Our target is a rhodanese from Pseudomonadota, or possibly one domain of that protein. The site we are looking at combines helical residues, a little strand and several loops, with many small side chains and accessible backbone groups.

The target sequence is: MPEDAWAMTNAGKAVLVDVRTAEERKFVGHVSGSAHVSWMFGASMVRNPRFLRELEATVAKDSLILLICRSGRRSAAAVEFARQAGFAHIYNVIGGFEGDLDDLQQRGHRNGWRHAGLPWIQD

The binder is a nanobody of 123 residues, and it starts as: QVQLQESGGGLVQAGGSLRVSCAASGRTSRLKATAWFRQAPGKEREFLAAMMVNGSTYYGDSVRGRFTISRDYAKNSVDLQLDGLRPEDTAVYYCAARTRWYSSYRESDFDYWGQGTQVTVSS

Predicted starting complex, target first:
């Protein structure tokens, strides 16, 4: 849950890693102090073939790592992938940054980091 | 590479104050955290405080309410204000820095170290 992820990250007991695109991070907004390693690129959603190399270069492998994306789907896939590569303490942030779509195709009304009122910044 | 240089140590009376500074040079754009540790004679290095790249701060238990970490933008340094000093605060104070994200503040979590600055508190 985003609230638990914030509490651990704010206490310095977890590393929050944004796995969205650089454009999402800059223009939609992001959590200040989060690391960034893209899981996929562009509108065509091309998987980043260097994801694991970049993650290992960015975050200590034995750390408690929390992955966040837009709504939790990309970050869930990234968690599964990284666990198979030996990241033992890696977890998904359920609901992501923006949250799930509602019946009117709008985000932020059901769940997510911003829905929970947690701190974030944008360009 | 990154080089760290501490300054501001010295001899001070019990109850006094001192400010130690850490200047970083070299390839500093990749630093994720700068921290202060100390080592008293015969003791292990002890984490005191950390300044994250986003400005967040974290403190070790032993410095609760007495030490304050801050960034001096004019000097481009990370400073530690030492207030209410006691003889047991006598130690070499070390600046440390890292380029990866970690969920802890162990000595082994830091890649770059200064030479240290001696702080001596007389009774």
């Amino acid at each position: 849950m985003p609230e638990d992820a914030w509490a651990m990250t704010n206490a310095g007991k977890a590393v929050l890693v944004d796995v969205r695109t650089a454009e999402e991070r800059k223009f939609v907004g992001h959590v200040s102090g989060s690391a960034h390693v893209s899981w996929m690129f562009g509108a065509s959603m091309v998987r980043n073939p260097r994801f694991l190399r970049e993650l290992e270069a960015t975050v200590a492998k034995d750390s408690l790592i929390l992955l966040i994306c837009r709504s939790g789907r990309r970050s869930a896939a990234a968690v599964e992938f990284a666990r198979q590569a030996g990241f033992a303490h890696i977890y998904n942030v359920i609901g992501g940054f923006e949250g799930d779509l509602d019946d009117l195709q709008q985000r932020g009304h059901r769940n997510g980091w911003r829905h929970a009122g947690l701190p974030w910044i944008q360009d | 590479q990154v080089q760290l240089q501490e300054s501001g140590g010295g001899l001070v009376q019990a109850g006094g104050s001192l400010r130690v500074s850490c200047a970083a040079s070299g390839r500093t754009s990749r630093l994720k955290a700068t921290a202060w540790f100390r080592q008293a004679p015969g003791k292990e290095r002890e984490f005191l405080a950390a300044m994250m790249v986003n400005g967040s701060t974290y403190y070790g238990d032993s410095v609760r309410g007495r030490f304050t970490i801050s960034r001096d933008y004019a000097k481009n340094s990370v400073d530690l204000q030492l207030d209410g000093l006691r003889p047991e605060d006598t130690a070499v104070y070390y600046c440390a820095a890292r380029t990866r994200w970690y969920s802890s503040y162990r000595e082994s979590d830091f890649d770059y170290w200064g030479q240290g600055t001696q702080v001596t508190v007389s009774s």

Numbering runs sequentially along each chain and follows no antibody scheme. Every structure and outcome here is a computed prediction, and none comes from an assay.

In the starting model, the nanobody engages through its CDR2 and CDR3 loops. In CDR2, Asn54 rests against the target's Ser32 and Gly33, and Tyr58 lies along the stretch from Thr9 to Gly12. From CDR3, Arg100 reaches the target's Glu56, Trp101 sits among Val15, Ala35, Thr58 and Val59, and Tyr102 covers Ala60. The binder's Ser103 meets Ser63 and Leu64, and its Arg106 forms a salt bridge with Asp62. We compare each variant with the parent sequence, meaning the best design up to that point.

We begin in CDR3. With Y105L, the binder is predicted to hold the target far less firmly. Tyr105 only grazes the target's Gly12, yet with leucine there the complex cannot be modelled reliably. So light a contact does not explain the loss, and we keep the parent sequence.

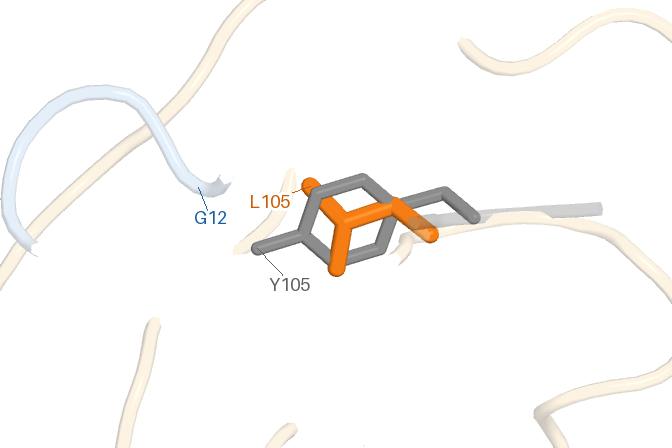
Y105L beside the target's Gly12, with the old side chain in gray, the new one in orange and target residues in blue. Only one of the repeated predictions is pictured each time, with dashes for its possible hydrogen bonds; the text follows the consensus of the predictions, so the two can differ.

R100F, also in CDR3, is predicted to be a strongly affinity-reducing mutation. Arg100 hydrogen-bonds to the backbone of the target's Glu56 and leans on Thr58, while the phenylalanine variant has no dependable binding mode. A rigid ring with no hydrogen-bond donor is probably a poor replacement for a flexible, positive side chain reaching toward a carbonyl. Arginine stays.

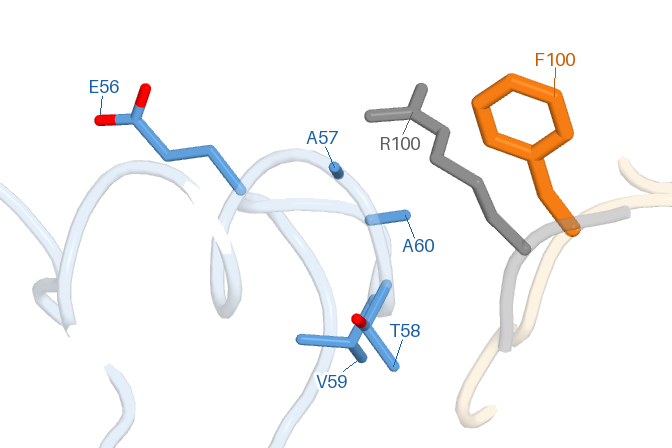
R100F with the target's Glu56 to Ala60.

With W101Y introduced next door, the predicted affinity rises. Tyrosine keeps tryptophan's contacts with the target's Val15, Ala35, Thr58 and Val59, along with the backbone-to-backbone hydrogen bonds to Thr58 and Ala60. It gives up the packing against Gly33 and Ser34, so the smaller ring may simply fit this largely nonpolar patch more comfortably. This variant becomes the parent sequence.

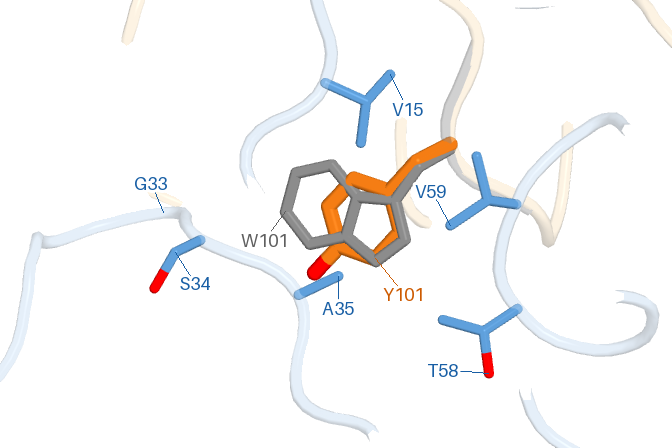
W101Y among the target's Val15, Gly33 to Ala35, Thr58 and Val59.

Following Y105F, we expect the target to be bound better than by the parent sequence. Both rings just brush the target's Gly12, so the contacts do not account for the gain. Given the leucine result, we can infer that this CDR3 position prefers an aromatic ring and has no need of the hydroxyl. We carry Phe105 forward.

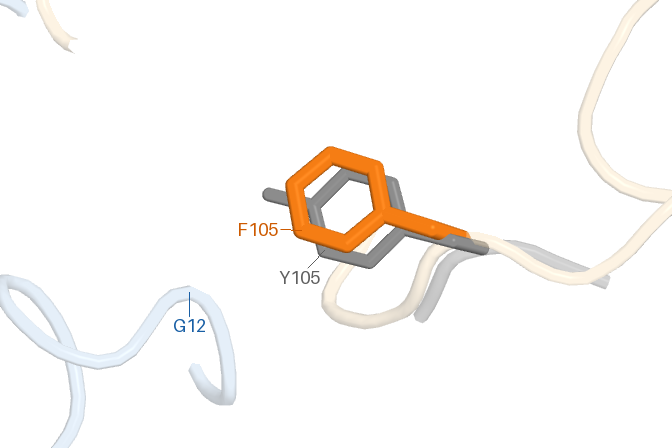
Y105F beside the target's Gly12.

Relative to the parent sequence, S103T greatly weakens the predicted association. Ser103, in CDR3, nestles against the target's Lys13, Ala14, Ser63 and Leu64, hydrogen-bonding through its own backbone to Ser63 and also to the backbone of Leu64. The threonine variant yields no trustworthy complex. Threonine retains the hydroxyl, which suggests that its added methyl group is too much for a tight spot. We keep serine.

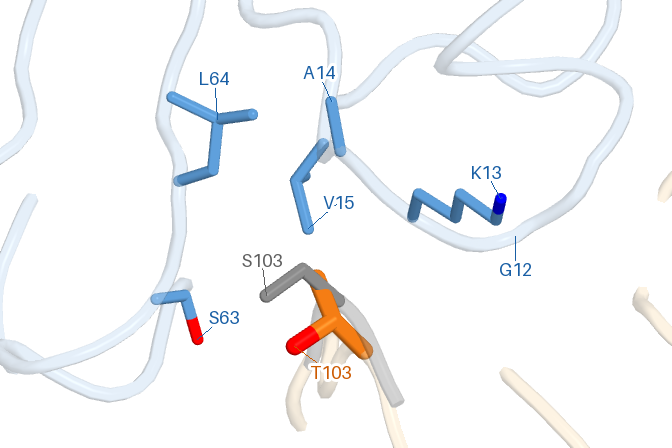
S103T with the target's Lys13, Ala14, Ser63 and Leu64.

Over in CDR2, variant Y58V gives a predicted affinity gain. Tyr58 hydrogen-bonds to the backbone of the target's Thr9 and Asn10 and lies over Asn10 to Gly12, whereas valine touches only Ala11.

But look at the neighbours. The binder's Met52 now meets Gly12, Val53 meets Gly33, and Ser56 hydrogen-bonds to Asn10. Meanwhile, Asn54 loses a hydrogen bond to Ser32 and its contact with Gly33, and Arg100 loses contact with Ala57. Removing the bulky ring plausibly lets CDR2 settle into a better overall fit. Val58 joins the parent sequence.

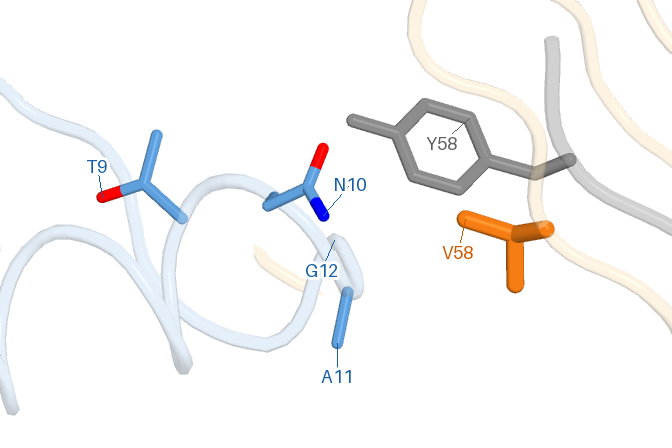
Y58V against the target's Thr9 to Gly12.

With M52L, the binder is predicted to hold the target about as firmly. In CDR2, Met52 rests on the target's Asn10 and Gly12, while leucine only skims those residues and Thr9. Close packing here seems not to be critical, at least between these similarly sized hydrophobic side chains. With nothing gained, methionine stays.

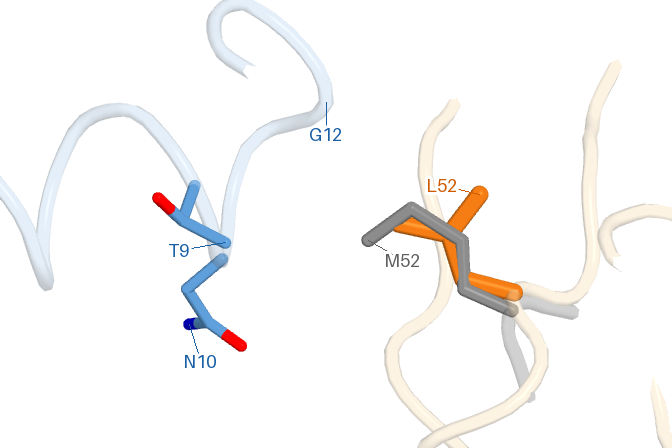
M52L near the target's Thr9, Asn10 and Gly12.

S56D, in the same loop, is an affinity-reducing mutation in the prediction. Serine's hydrogen bond to the target's Asn10 gives way to a faint contact. The binder's Asn54 picks up interactions with Ser32 and Gly33, but Met52 leaves Gly12, and both Val53 and Tyr101 lose interactions with Gly33. A charged carboxylate apparently cannot stand in for the small, neutral hydroxyl, so we retain Ser56.

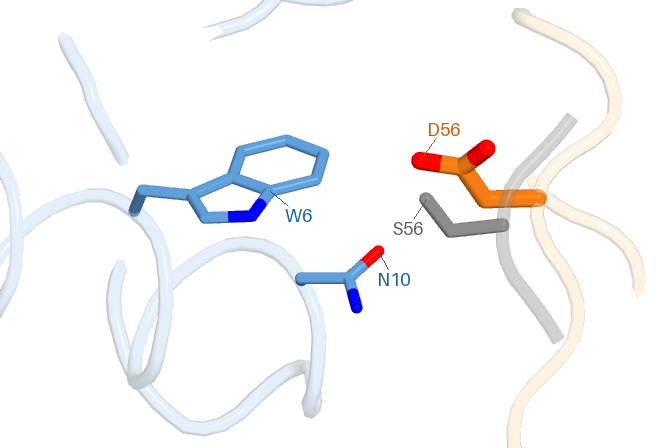
S56D with the target's Trp6 and Asn10.

With Y101V introduced in CDR3, the computed affinity falls sharply. In the current parent sequence, Tyr101 fills its nonpolar patch and also reaches the backbone of the target's Gly33 and Ser34 with hydrogen bonds. With valine, no convincing complex emerges. Valine is hydrophobic, but probably too short to span the patch, and tyrosine remains.

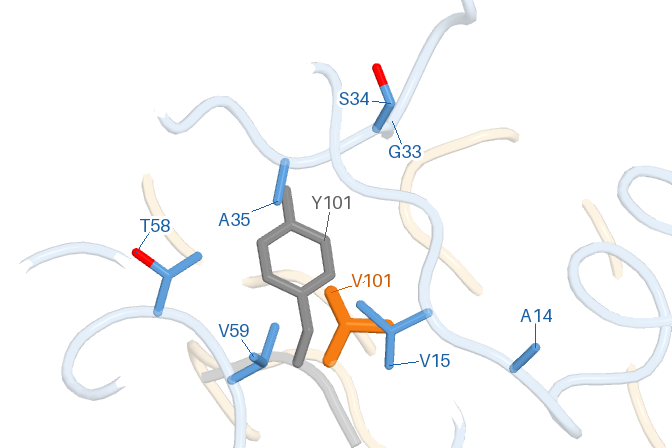
Y101V among the target's Val15, Gly33 to Ala35, Thr58 and Val59.

Following F105L, the target is expected to be bound far worse than by the parent sequence. Phe105 by now sits against the target's Gly12, while leucine merely grazes Ala11. The binder's Ser104 gains a backbone hydrogen bond to Gly12, but Met52 loses Gly12, Ser103 loses Lys13, and Tyr101 loses its hydrogen bond to Ser34. A flat ring may lie well against glycine and help to position the surrounding loops. We keep phenylalanine.

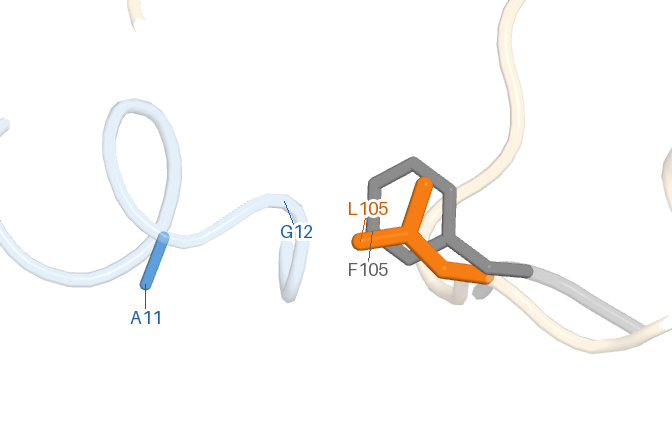
F105L beside the target's Ala11 and Gly12.

S103P greatly weakens the modelled association relative to the parent sequence. Serine's close fit and hydrogen bonds at the target's Ser63 and Leu64 are replaced by no reliable arrangement at all. Proline has neither a hydroxyl nor a backbone NH, and like threonine it adds bulk near the main chain, any of which could matter here. Serine stays.

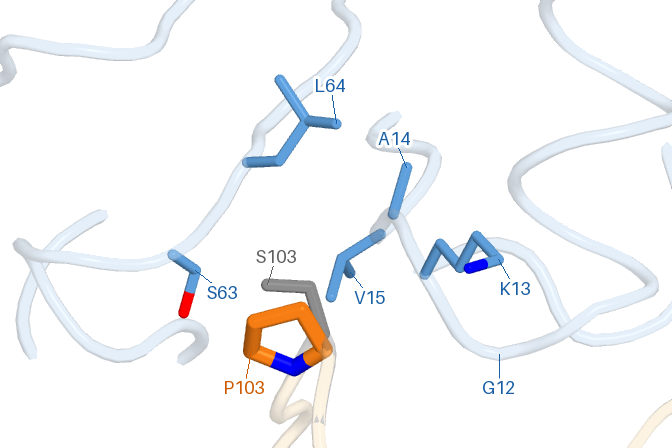
S103P with the target's Lys13, Ala14, Ser63 and Leu64.

Variant Y102F comes out at about parity in predicted affinity. Either ring lies on the target's Ala60, so the hydroxyl at this CDR3 position appears to contribute little. The parent sequence is unchanged.

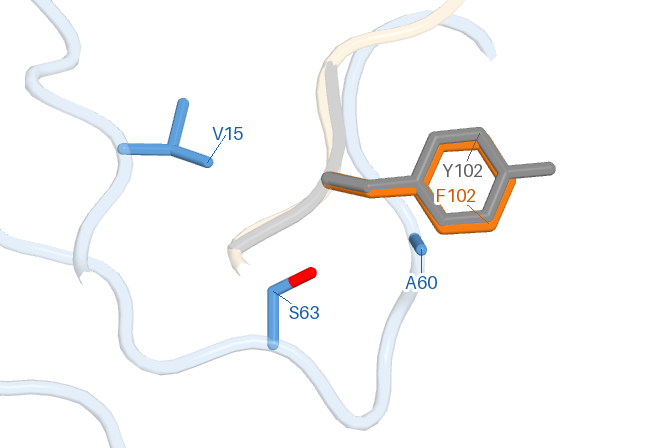
Y102F near the target's Val15, Ala60 and Ser63.

With Y101F, the binder is predicted to grip the target about as firmly. Phenylalanine preserves the packing on the target's Val15, Ser34, Ala35, Thr58 and Val59, and the backbone pairing with Thr58 and Ala60. The hydrogen bonds to Gly33 and Ser34 disappear at no evident cost, which points to the ring as the important part. We continue with tyrosine.

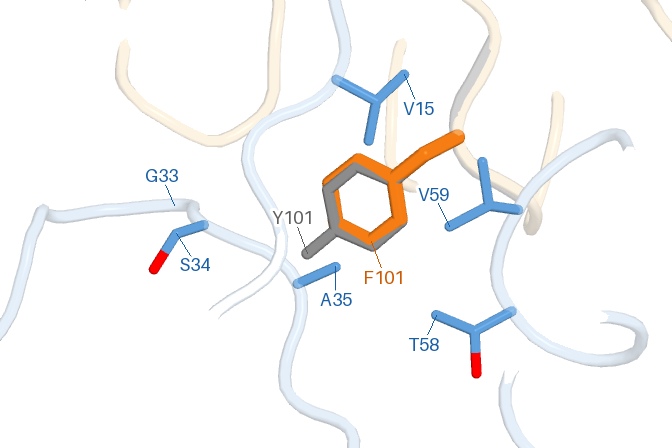
Y101F among the target's Val15, Gly33 to Ala35, Thr58 and Val59.

Back in CDR2, N54G is predicted to be an affinity-enhancing mutation. Asn54 leans on the target's Ser32, whereas glycine comes only lightly against Ser32 and Gly33, and the binder's Ser56 adds packing on Asn10. Glycine's small size and backbone freedom may let the loop seat itself better. Gly54 enters the parent sequence.

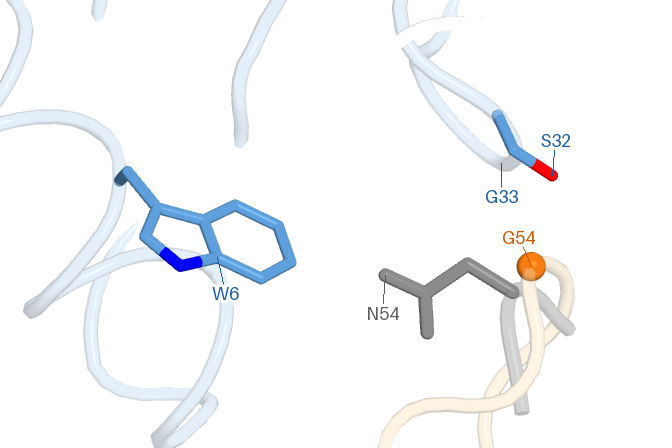
N54G near the target's Trp6, Ser32 and Gly33.

With S103T introduced into this updated parent sequence, the predicted affinity falls steeply, and this time we have a complex to inspect. Threonine still touches the target's Lys13, Ala14 and Ser63, but it loses contact with Leu64 and the hydrogen bonds that serine makes. The binder's Val58 also leaves Ala11, and Phe105 leaves Gly12. That fits the idea that extra bulk here pushes the binder out of place, and we keep serine.

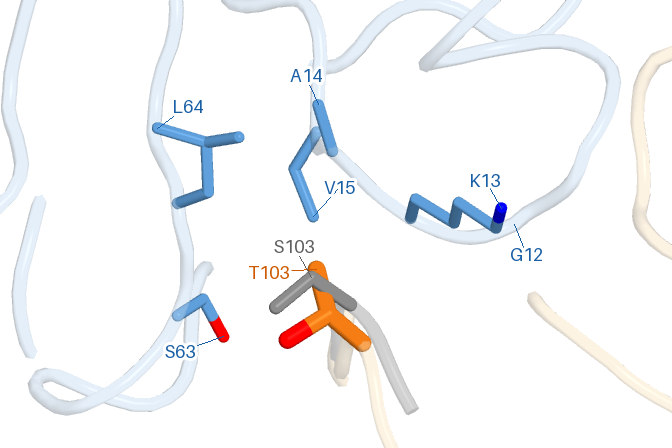
S103T in the updated parent sequence, with the target's Lys13, Ala14, Ser63 and Leu64.

Following Y101S, we expect the target to be bound much worse than by the parent sequence. The backbone pairing with the target's Thr58 and Ala60 survives, but of tyrosine's side-chain contacts only Val15 remains. Backbone pairing alone seems insufficient when the patch is left unfilled. Tyrosine is retained.

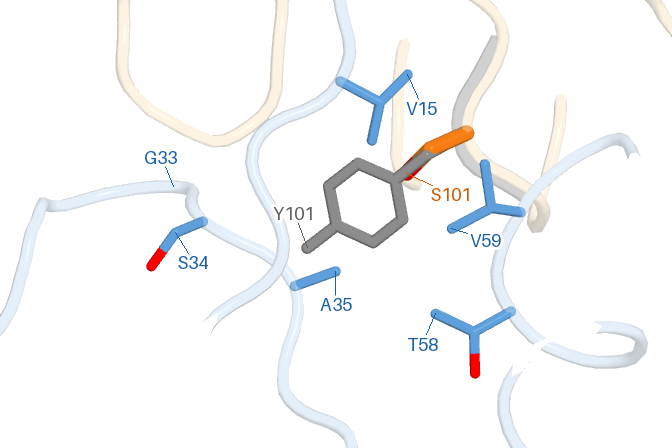
Y101S among the target's Val15, Gly33 to Ala35, Thr58 and Val59.

Relative to the parent sequence, Y101K severely weakens the predicted association. Where tyrosine gives a well-defined fit, lysine gives no credible complex. It has length, but it lacks a flat face and would probably bring a charge among the target's Val15, Ala35 and Val59. We leave it behind.

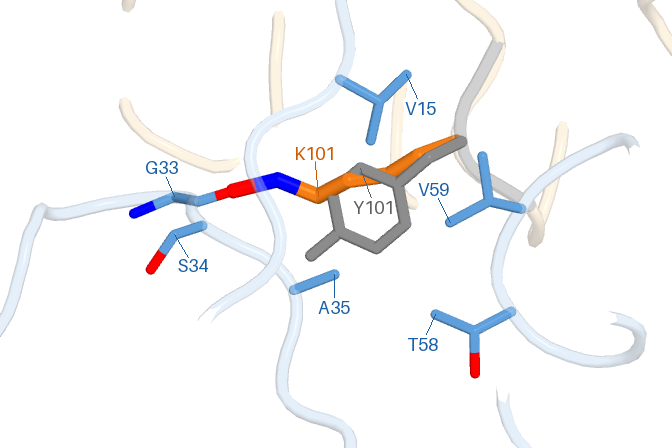
Y101K among the target's Val15, Gly33 to Ala35, Thr58 and Val59.

Variant R100K gives roughly unchanged predicted affinity. Arginine by now hydrogen-bonds to the backbone of the target's Glu56 and Val59 and rests on Thr58. Lysine keeps the bond to Glu56 and lies along Ala57 to Ala60. Set beside phenylalanine, this suggests that a long, positive donor is what counts. Arginine stays.

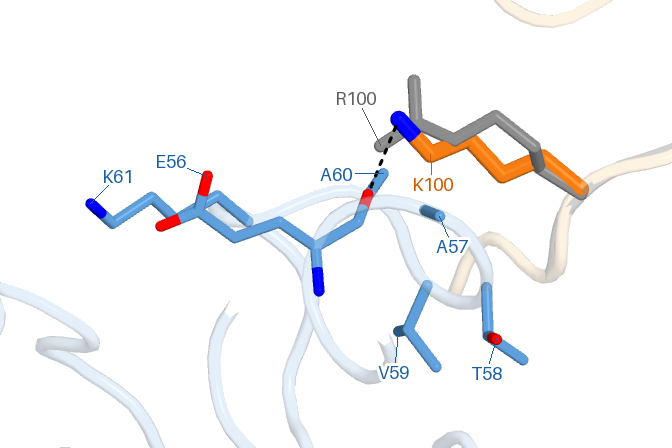
R100K with the target's Glu56 to Lys61.

The best design therefore carries W101Y, Y105F, Y58V and N54G. Its interface is modelled with confidence, and it is predicted to bind far better than the start.

Its sequence is: QVQLQESGGGLVQAGGSLRVSCAASGRTSRLKATAWFRQAPGKEREFLAAMMVGGSTVYGDSVRGRFTISRDYAKNSVDLQLDGLRPEDTAVYYCAARTRYYSSFRESDFDYWGQGTQVTVSS

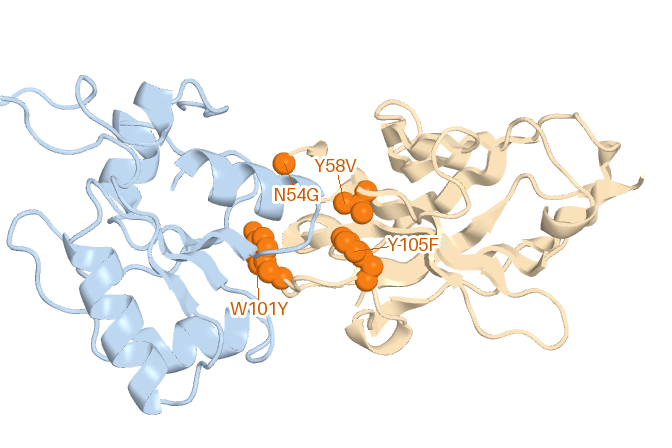
The whole final complex, with the target in pale blue, the binder in pale orange and the side chains that differ from the start as orange spheres.

So what does this target want from a binder? The predictions favor an interface centred on CDR3. Position 101 calls for a single aromatic ring, tyrosine or phenylalanine, over the target's Val15, Ala35, Thr58 and Val59, with backbone pairing to Thr58 and Ala60. They favor serine at 103 against Ser63 and Leu64, phenylalanine at 105 against Gly12, and arginine or lysine at 100 toward the Glu56 backbone. Either tyrosine or phenylalanine serves at 102. The salt bridge from Arg106 to Asp62 persists, though no variant tests it.

In CDR2, the predictions favor compact residues: glycine at 54, serine at 56 facing the target's Asn10, and valine at 58 on Ala11, with methionine or leucine acceptable at 52. They argue against short or charged side chains at 101, threonine or proline at 103, leucine at 105, phenylalanine at 100 and aspartate at 56.